# Side-chain changes in a minibinder against a spherulation-specific family 4 protein

The binder covered a largely hydrophobic surface of a spherulation-specific family 4 protein from Pleosporales, formed by the N-terminal strand, the loop after it and a neighbouring helix. The 66-residue starting design paired its second strand with the target's strand and laid its second helix alongside. All structures and binding effects described here came from computational prediction, not from experiment.

Target sequence: MALSVILPLYVYPSVGAWEPLFEMAASYPRVQFTAVVNPHSGPGVDPLPDATYQLSIERLNSLENVRTIGYVATTWCAKNMSSALDEVALYAGWASKAPSLAMSGIFFDETPTHYTTEYASYLQTLSEAVRSSPGLMDGYVGKKFSCSVISHALCVLEGRSR

Starting binder sequence: MKKIIEVPFEKDDPSLSPKERKELNAKTAKKTLEDNGVKVSDEFISFLVDVAGDEGPVTIIVETDQ

The two are predicted to dock like this:
Amino acid sequence: MALSVILPLYVYPSVGAWEPLFEMAASYPRVQFTAVVNPHSGPGVDPLPDATYQLSIERLNSLENVRTIGYVATTWCAKNMSSALDEVALYAGWASKAPSLAMSGIFFDETPTHYTTEYASYLQTLSEAVRSSPGLMDGYVGKKFSCSVISHALCVLEGRSR
Amino acid sequence: MKKIIEVPFEKDDPSLSPKERKELNAKTAKKTLEDNGVKVSDEFISFLVDVAGDEGPVTIIVETDQ
């Protein structure tokens, strides 16, 4: 039996703020922790997050049982596709600036709970961009699983996660 | 076999104090995981609530050999 956790790490890494995660990862070395990093409701507009974020992400990525994924909101697939792809590309670019900051993939938030062909095409395009990006280490695509009740196409997109 | 468990948290009820909300969320997380056959320490439950209780949900993925 293997256990993994996907958790929203949406707090600024001020002194002590991420320490509970570091301690829990050490206490449960056989659990995989996937931390969703969200500096600015997304990557922000700068090529890298601030220095405090960088140091804290580097520490997370140094742990064998922790991986990081970047937060992108889709606004129920209403966010312009080029804007969503730009955010994916910003996260992917962190690896080019510093290998210790590489994200393993992307977590897509605000995804629909029901299926349409248009929603499926939108999410498929984003997922393909993540999987094909050399700057995203594993091409990992995370999403809220509450929509899996309605959309089998979204469940297929999760199949590369281990 | 992959089992996906979504642990929801209450974050919007204005009638709950911060302490009451944390206690409710810890109870909910523990029950949700136990109902799905996942046993974790109270410290692990507290960690989930502390990190994600205002943001939630947290996703737990359990994989077994088929």
């Amino acid at each position: 039996m293997a256990l993994s956790v996907i958790l929203p790490l949406y707090v600024y890494p001020s002194v002590g703020a991420w320490e509970p995660l570091f301690e829990m990862a050490a206490s449960y070395p056989r659990v995989q922790f996937t931390a969703v990093v969200n500096p600015h409701s997304g990557p922000g507009v700068d090529p890298l997050p601030d220095a405090t974020y960088q140091l804290s992400i580097e520490r997370l990525n140094s742990l064998e049982n922790v991986r990081t994924i970047g937060y992108v909101a889709t606004t129920w697939c209403a966010k312009n596709m080029s804007s969503a792809l730009d955010e994916v590309a910003l996260y992917a670019g962190w690896a080019s600036k510093a290998p210790s900051l590489a994200m393993s993939g992307i977590f897509f938030d605000e995804t629909p709970t029901h299926y349409t062909t248009e929603y499926a095409s939108y999410l498929q395009t984003l997922s393909e961009a993540v999987r094909s990006s050399p700057g995203l280490m594993d091409g990992y695509v995370g999403k809220k699983f509450s929509c899996s009740v309605i959309s089998h196409a979204l469940c297929v997109l999760e199949g590369r996660s281990r | 076999m992959k089992k996906i468990i979504e642990v929801p948290f209450e974050k919007d009820d204005p009638s709950l104090s911060p302490k009451e909300r944390k206690e409710l969320n810890a109870k909910t997380a523990k029950k949700t995981l136990e109902d799905n056959g996942v046993k974790v320490s109270d410290e692990f439950i507290s960690f989930l609530v502390d990190v994600a209780g205002d943001e939630g949900p947290v996703t737990i993925i359990v994989e077994t050999d088929q």

Each candidate made two changes to the running best, initially the starting design, and was compared with it. Changes were carried forward only where stated.

## The paired strands and the adjoining helix

The first candidate was E6L/E63L. Binder Glu6 had grazed target Lys144, Phe145 and Ser146, while Glu63 made a backbone hydrogen bond with target Ala2. Predicted affinity was lower. Leu63 kept that bond and packed against Ala2, but binder Ile4 and Thr59 lost their packing, which may have outweighed the gain.

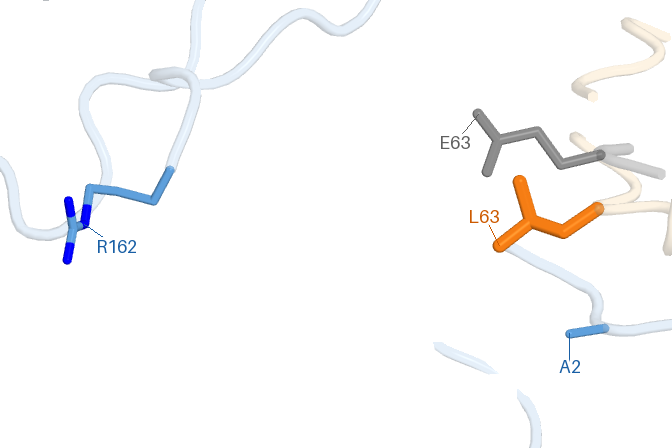
E63L near target Ala2 and Arg162, with the old side chain in gray, the new one in orange and target residues in blue. The close-ups each come from a single predicted structure, whose polar contacts are dashed; the discussion ignores those that don't recur across predictions.

In G56A/T59A, the binder's Gly56 had lain at the edge of target Pro8, and Thr59 had both packed against target Ile6 and bonded to its backbone. The pair was predicted to impair binding severely. Ala59 held no stable contact, and the strand pairing slipped by two residues. Losing the branched side chain, or a glycine's flexibility, could have loosened the register.

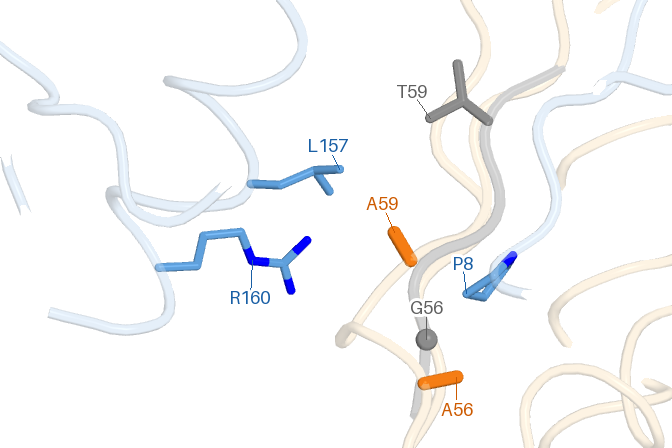
G56A/T59A with target Pro8, Leu157 and Arg160, the old binder overlaid on the candidate's pose.

I4K/I60W replaced two binder isoleucines, Ile4 against target Phe145 and Ile60 against target Leu3 and Val5. Predicted affinity was far lower. Neither new residue kept a steady contact, perhaps because lysine brought charge to a nonpolar patch and tryptophan was too bulky for the space.

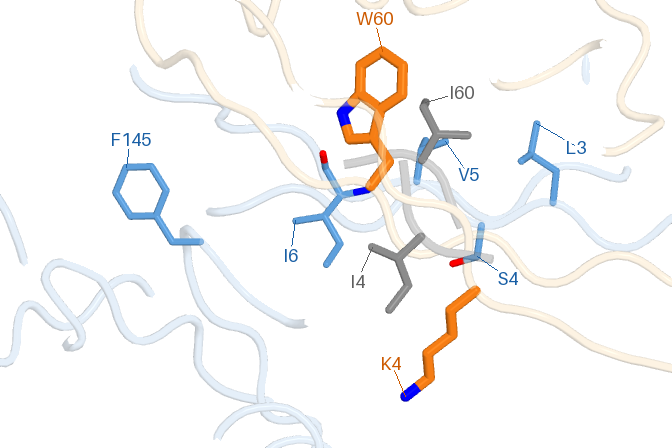
I4K/I60W beside target Leu3 to Ile6 and Phe145.

Next came S41G/V51K. Binder Ser41 had hydrogen-bonded to target Tyr28, and Val51 had rested on target Leu7. This candidate scored below the running best in the prediction. Gly41 bonded to Tyr28 through its backbone and Lys51 still reached Leu7, but binder Ala52 lost target Pro8. A charge on this hydrophobic face was a plausible cost.

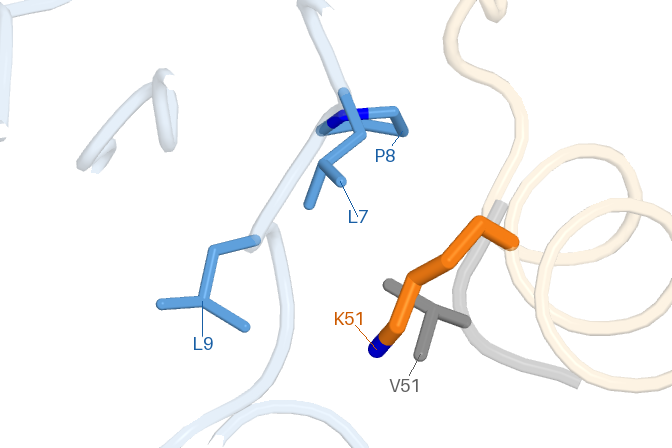
V51K beside target Leu7, Pro8 and Leu9.

E6S/V38L altered two peripheral binder residues, Glu6 near target Lys144 to Ser146 and Val38 near target Leu3. Predicted affinity was essentially unchanged. Ser6 lost touch with the target and Leu38 only brushed Leu3, suggesting that neither position contributed much.

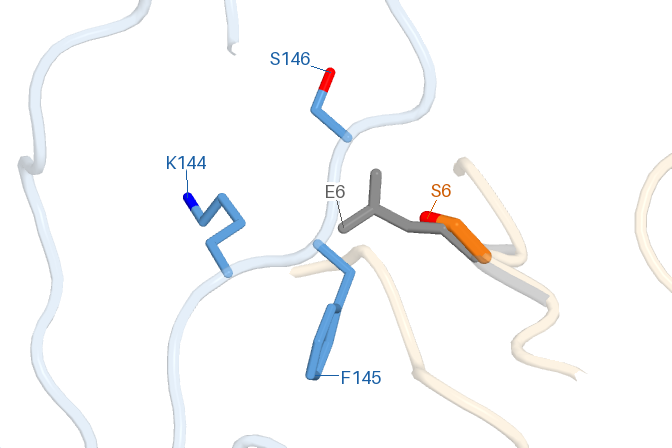
E6S near target Lys144, Phe145 and Ser146.

F44E/V51K acted on the binder's helix, where Phe44 had nestled among target Val5, Met24, Tyr28 and Phe33, and Val51 had covered target Leu7. The computed result was far below the running best, and no reliable binding arrangement emerged. Since Lys51 had earlier been compatible with a bound structure, the likelier cause was a carboxylate in the hydrophobic pocket.

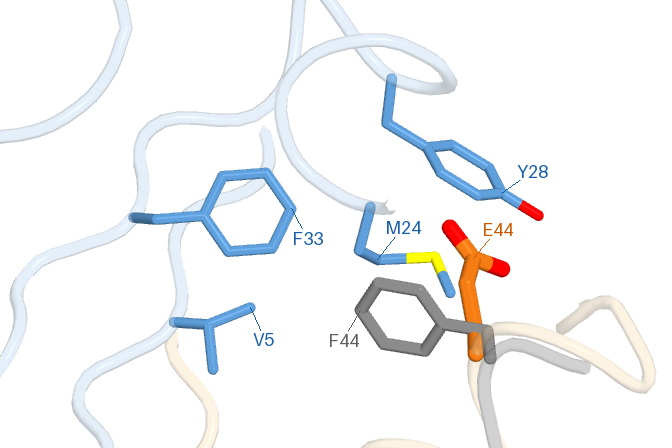
F44E overlaid on the running best's pose, among target Val5, Met24, Tyr28 and Phe33.

Before G56H/V62I, binder Gly56 had skimmed target Pro8 and Val62 had packed against target Met1. The changes were predicted to impair binding. The binder moved, bringing Ile62 onto target Leu3 and Val5, while His56 found no lasting partner. Binder Ala52 lost target Pro8, and Glu55 lost both Pro8 and Tyr10, so weaker coverage of that loop may have been responsible.

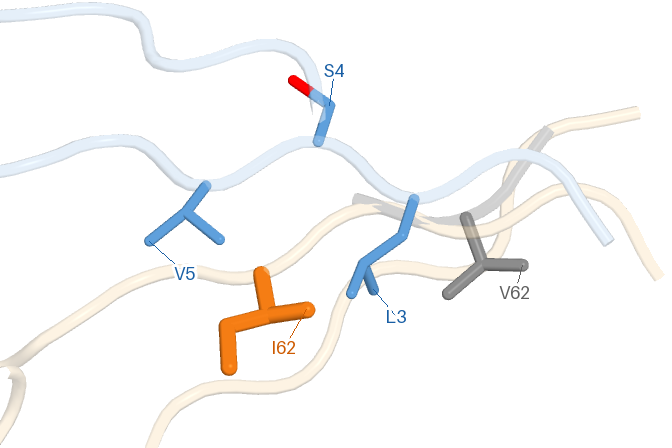
V62I with target Leu3, Ser4 and Val5, the old binder overlaid on the candidate's pose.

E43M/E63S removed two acidic groups from the binder: Glu43, in marginal contact with target Met24, and Glu63, backbone-bonded to target Ala2. Predicted affinity was lower. Both contacts persisted, leaving the result without an evident structural explanation.

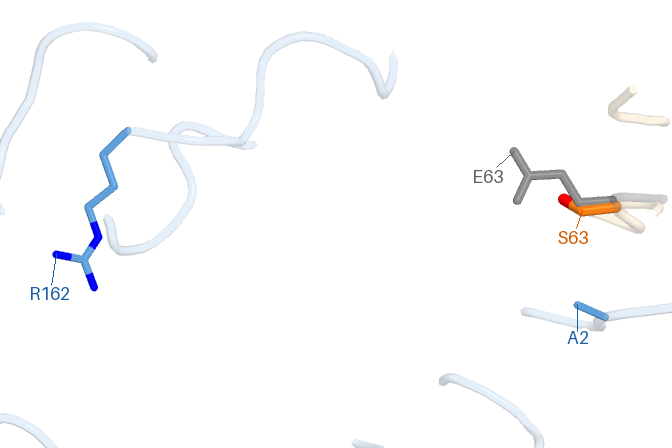
E63S near target Ala2 and Arg162.

F44R/I61T changed the binder's pocket-filling Phe44 along with Ile61, which had paired with the backbone of target Ser4 and packed against target Ile6. This candidate was predicted to impair binding greatly, and could not be placed on the target with confidence. Both changes made nonpolar contacts more polar, and either could have been damaging.

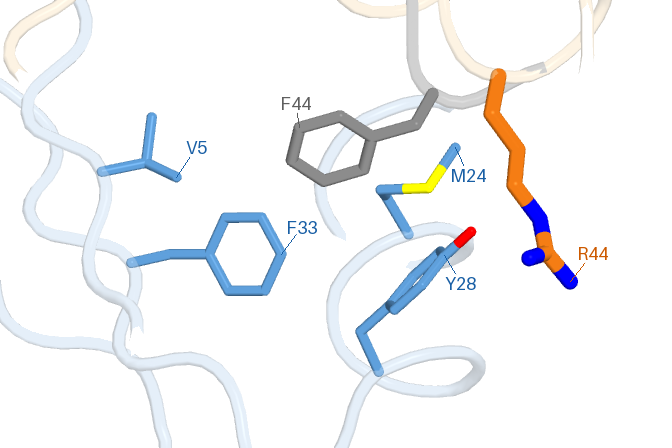
F44R overlaid on the running best's pose, with target Val5, Met24, Tyr28 and Phe33.

## The strand edge and the pocket beside Tyr28 of the target

In E55N/T59Y, binder Glu55 had lain against target Pro8 and Tyr10, and Thr59 against target Ile6. Predicted affinity was higher, and this candidate became the running best. Asn55 kept the same partners. Tyr59 preserved the backbone bond and packing at Ile6 while extending to target Phe107 and Lys144. The ring's wider coverage probably helped, although the two changes were not tested separately.

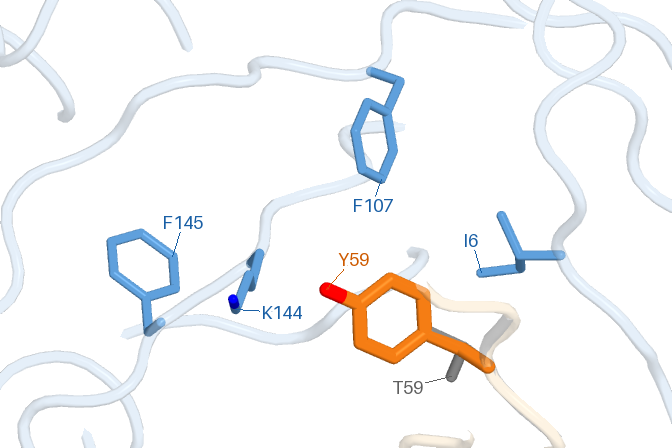
T59Y with target Ile6, Phe107, Lys144 and Phe145.

E10L/V58I involved binder Glu10, which had no regular target partner, and Val58, which touched target Leu7. The prediction put it level with the running best, which was retained. Leu10 made no stable contact and Ile58 stayed on Leu7, as suited a conservative substitution. The binder's helix traded contacts with target Val5, Pro20 and Leu21 for others with Glu23 and Tyr28, to no apparent net effect.

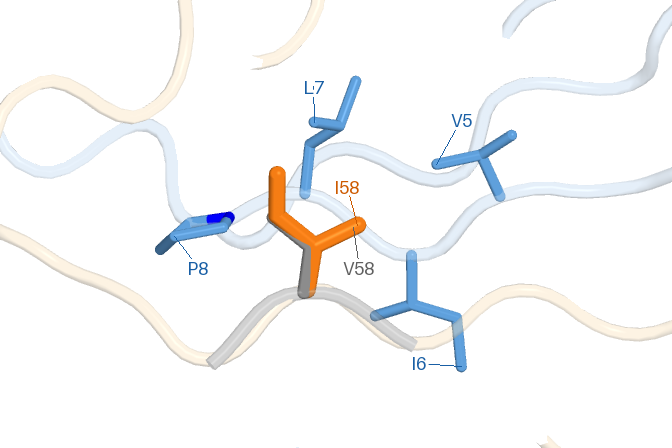
V58I beside target Val5, Ile6, Leu7 and Pro8.

E43R/F44Y changed neighbours on the binder's helix, Glu43 now resting on target Met24 and Phe44 still in its pocket. Binding was predicted to be impaired. Arg43 hydrogen-bonded to target Ser27. Tyr44 kept target Met24 and Tyr28 but lost Val5 and Phe33, suggesting that its hydroxyl was poorly suited to the pocket's nonpolar interior.

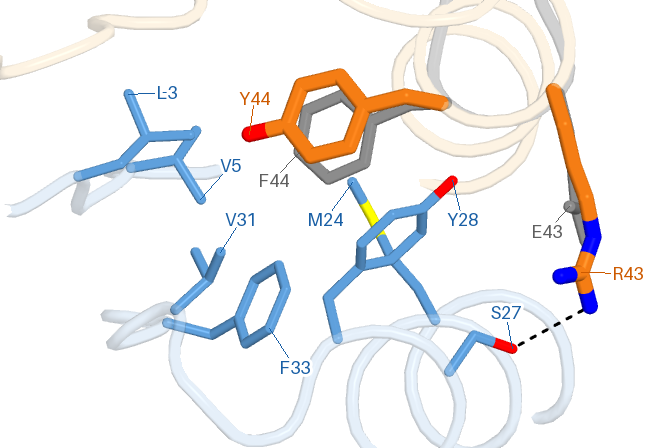
E43R/F44Y with target Val5, Met24, Ser27, Tyr28 and Phe33 among the surrounding residues.

With G56F/I61Q, the binder exchanged the glycine bordering target Pro8 and the isoleucine covering target Ile6. Predicted affinity was much lower. Phe56 reached target Pro8 and Tyr10, but binder Ala52 lost Pro8. Gln61 kept its backbone bond to target Ser4 and packed there instead of on Ile6. Uncovering Ile6 may have been costly, as may replacing the loop glycine.

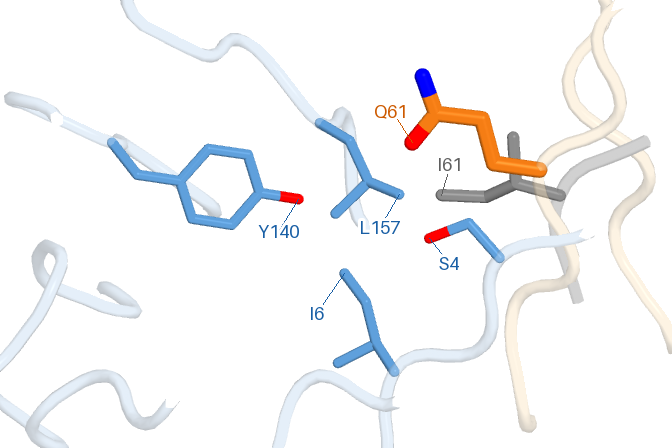
I61Q with target Ser4, Ile6, Tyr140 and Leu157.

F44Y/E63D altered binder Phe44, in the pocket by target Tyr28, and Glu63, paired with target Ala2. It scored far below the running best, with no dependable predicted complex. Tyr44 had allowed a bound structure when combined with Arg43, so the shorter Asp63, which generally favours strands less than glutamate does, may have compounded the problem.

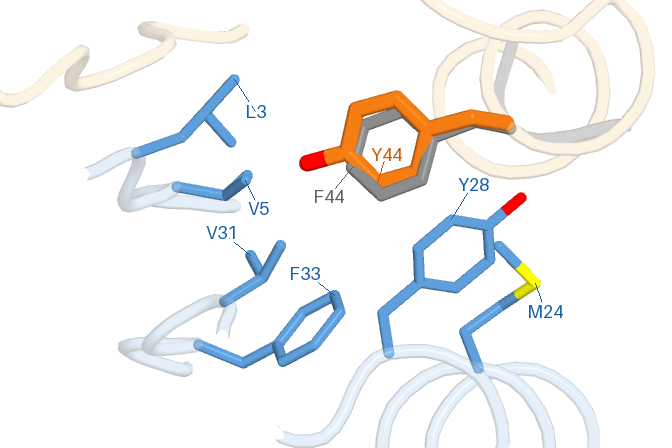
F44Y overlaid on the running best's pose, with target Leu3, Val5, Met24, Tyr28, Val31 and Phe33.

V40A/F44K combined a change at binder Val40, which had no persistent target contact, with another at the pocket residue Phe44. Predicted affinity was again far lower, and the binder's position was unresolved. As with glutamate and arginine, burying a charge at position 44 was the probable obstacle, though Val40 might also have supported the binder's own fold.

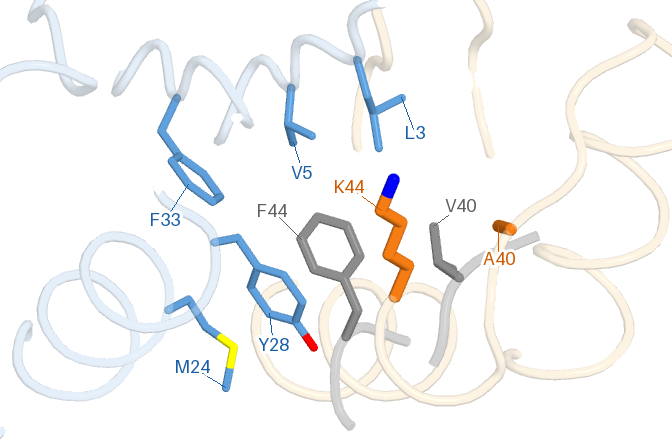
V40A/F44K with target Leu3, Val5, Met24, Tyr28 and Phe33.

## The surface around Pro8 of the target

In N55F/P57F, binder Asn55 had packed against target Pro8 and Tyr10, whereas Pro57 had only grazed Pro8. The pair was predicted to improve binding and was carried forward as the running best. Phe55 covered target Pro8, Tyr10 and Val11, and Phe57 lay against Pro8 and Lys144. Aromatic rings pack well on proline and on the aliphatic part of lysine, so the gain probably came from burying more nonpolar surface.

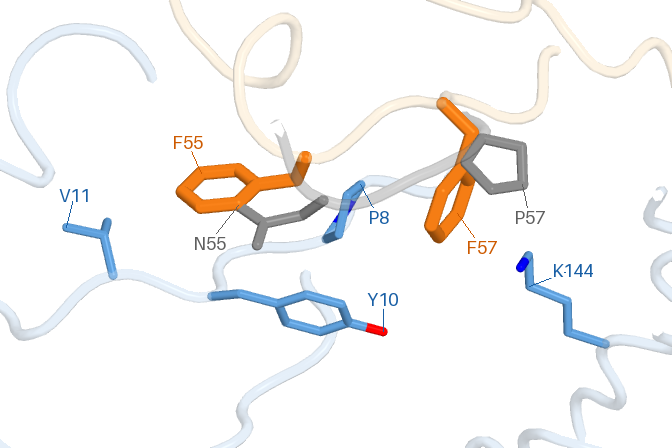
N55F/P57F with target Pro8, Tyr10, Val11 and Lys144.

F57L/Y59I substituted aliphatic side chains for two binder rings: Phe57, on target Pro8 and Lys144, and Tyr59, on target Ile6, Phe107, Lys144 and Ala153. In the prediction it scored below the running best. Leu57 scarcely reached Pro8. Ile59 kept Ile6 and met target Cys155 but lost the other three partners. Hydrophobicity alone seemed insufficient without the reach of the rings.

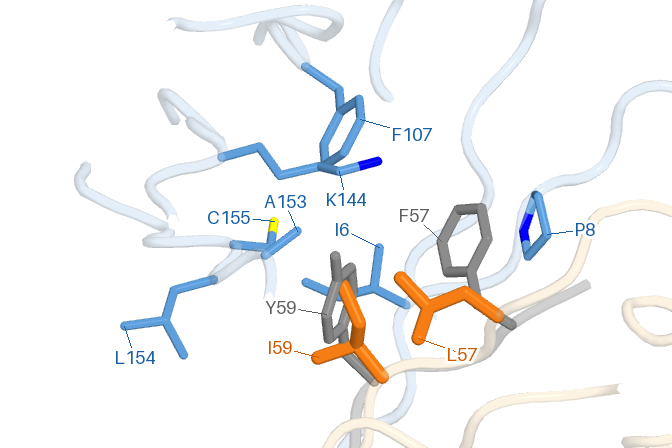
F57L/Y59I with target Ile6, Pro8, Phe107, Lys144 and Ala153 to Cys155.

F55N/T64P changed binder Phe55, which spanned target Pro8, Tyr10 and Val11, and Thr64, which rested on target Met1. Predicted affinity was lower. Asn55 hydrogen-bonded to the backbone of Pro8 but gave up Val11, and Pro64 largely withdrew from Met1. The result was consistent with a preference for a ring at 55, although proline may also have disturbed the strand's end.

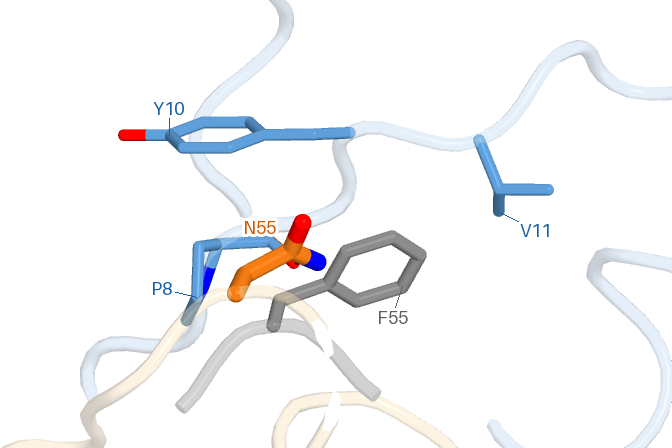
F55N with target Pro8, Tyr10 and Val11.

## What the surface favoured

The best design overall came from N55F/P57F and differed from the start by E55F/P57F/T59Y. Its predicted affinity was far higher than the starting design's, and its interface was modelled with confidence.

Final binder sequence: MKKIIEVPFEKDDPSLSPKERKELNAKTAKKTLEDNGVKVSDEFISFLVDVAGDFGFVYIIVETDQ

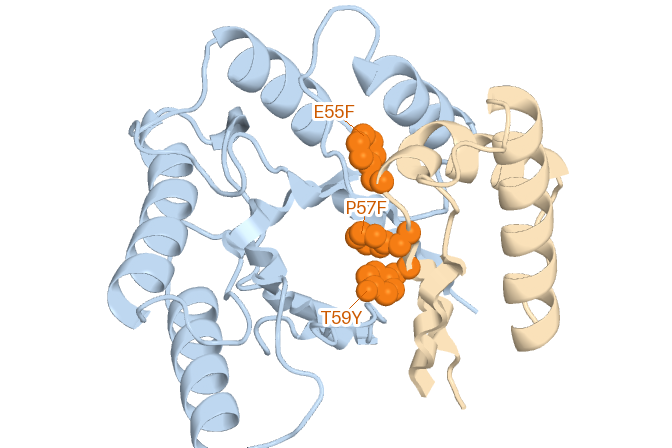
The final complex, with the target in pale blue, the binder in pale orange and the side chains that differ from the start as orange spheres.

Because changes came in pairs, preferences at single positions remained inferences. The predictions favoured a binder strand paired through positions 59, 61 and 63 with target Ile6, Ser4 and Ala2, with branched hydrophobic side chains at 60 and 61 covering target Leu3, Val5 and Ile6. On the binder's helix they favoured phenylalanine at 44, against target Met24 and Tyr28, and a small nonpolar residue at 51, against target Leu7. The unvaried Phe47 and Leu48 completed that face. Aromatic rings at binder positions 55, 57 and 59 extended the interface over target Pro8, Tyr10, Val11, Phe107 and Lys144.

The predictions disfavoured charge or a hydroxyl at binder position 44, lysine at 4 or 51, tryptophan at 60, polar residues at 61 and smaller side chains in place of the three rings. Every candidate that replaced binder Gly56 or Glu63 also had lower predicted affinity, which argued for retaining both.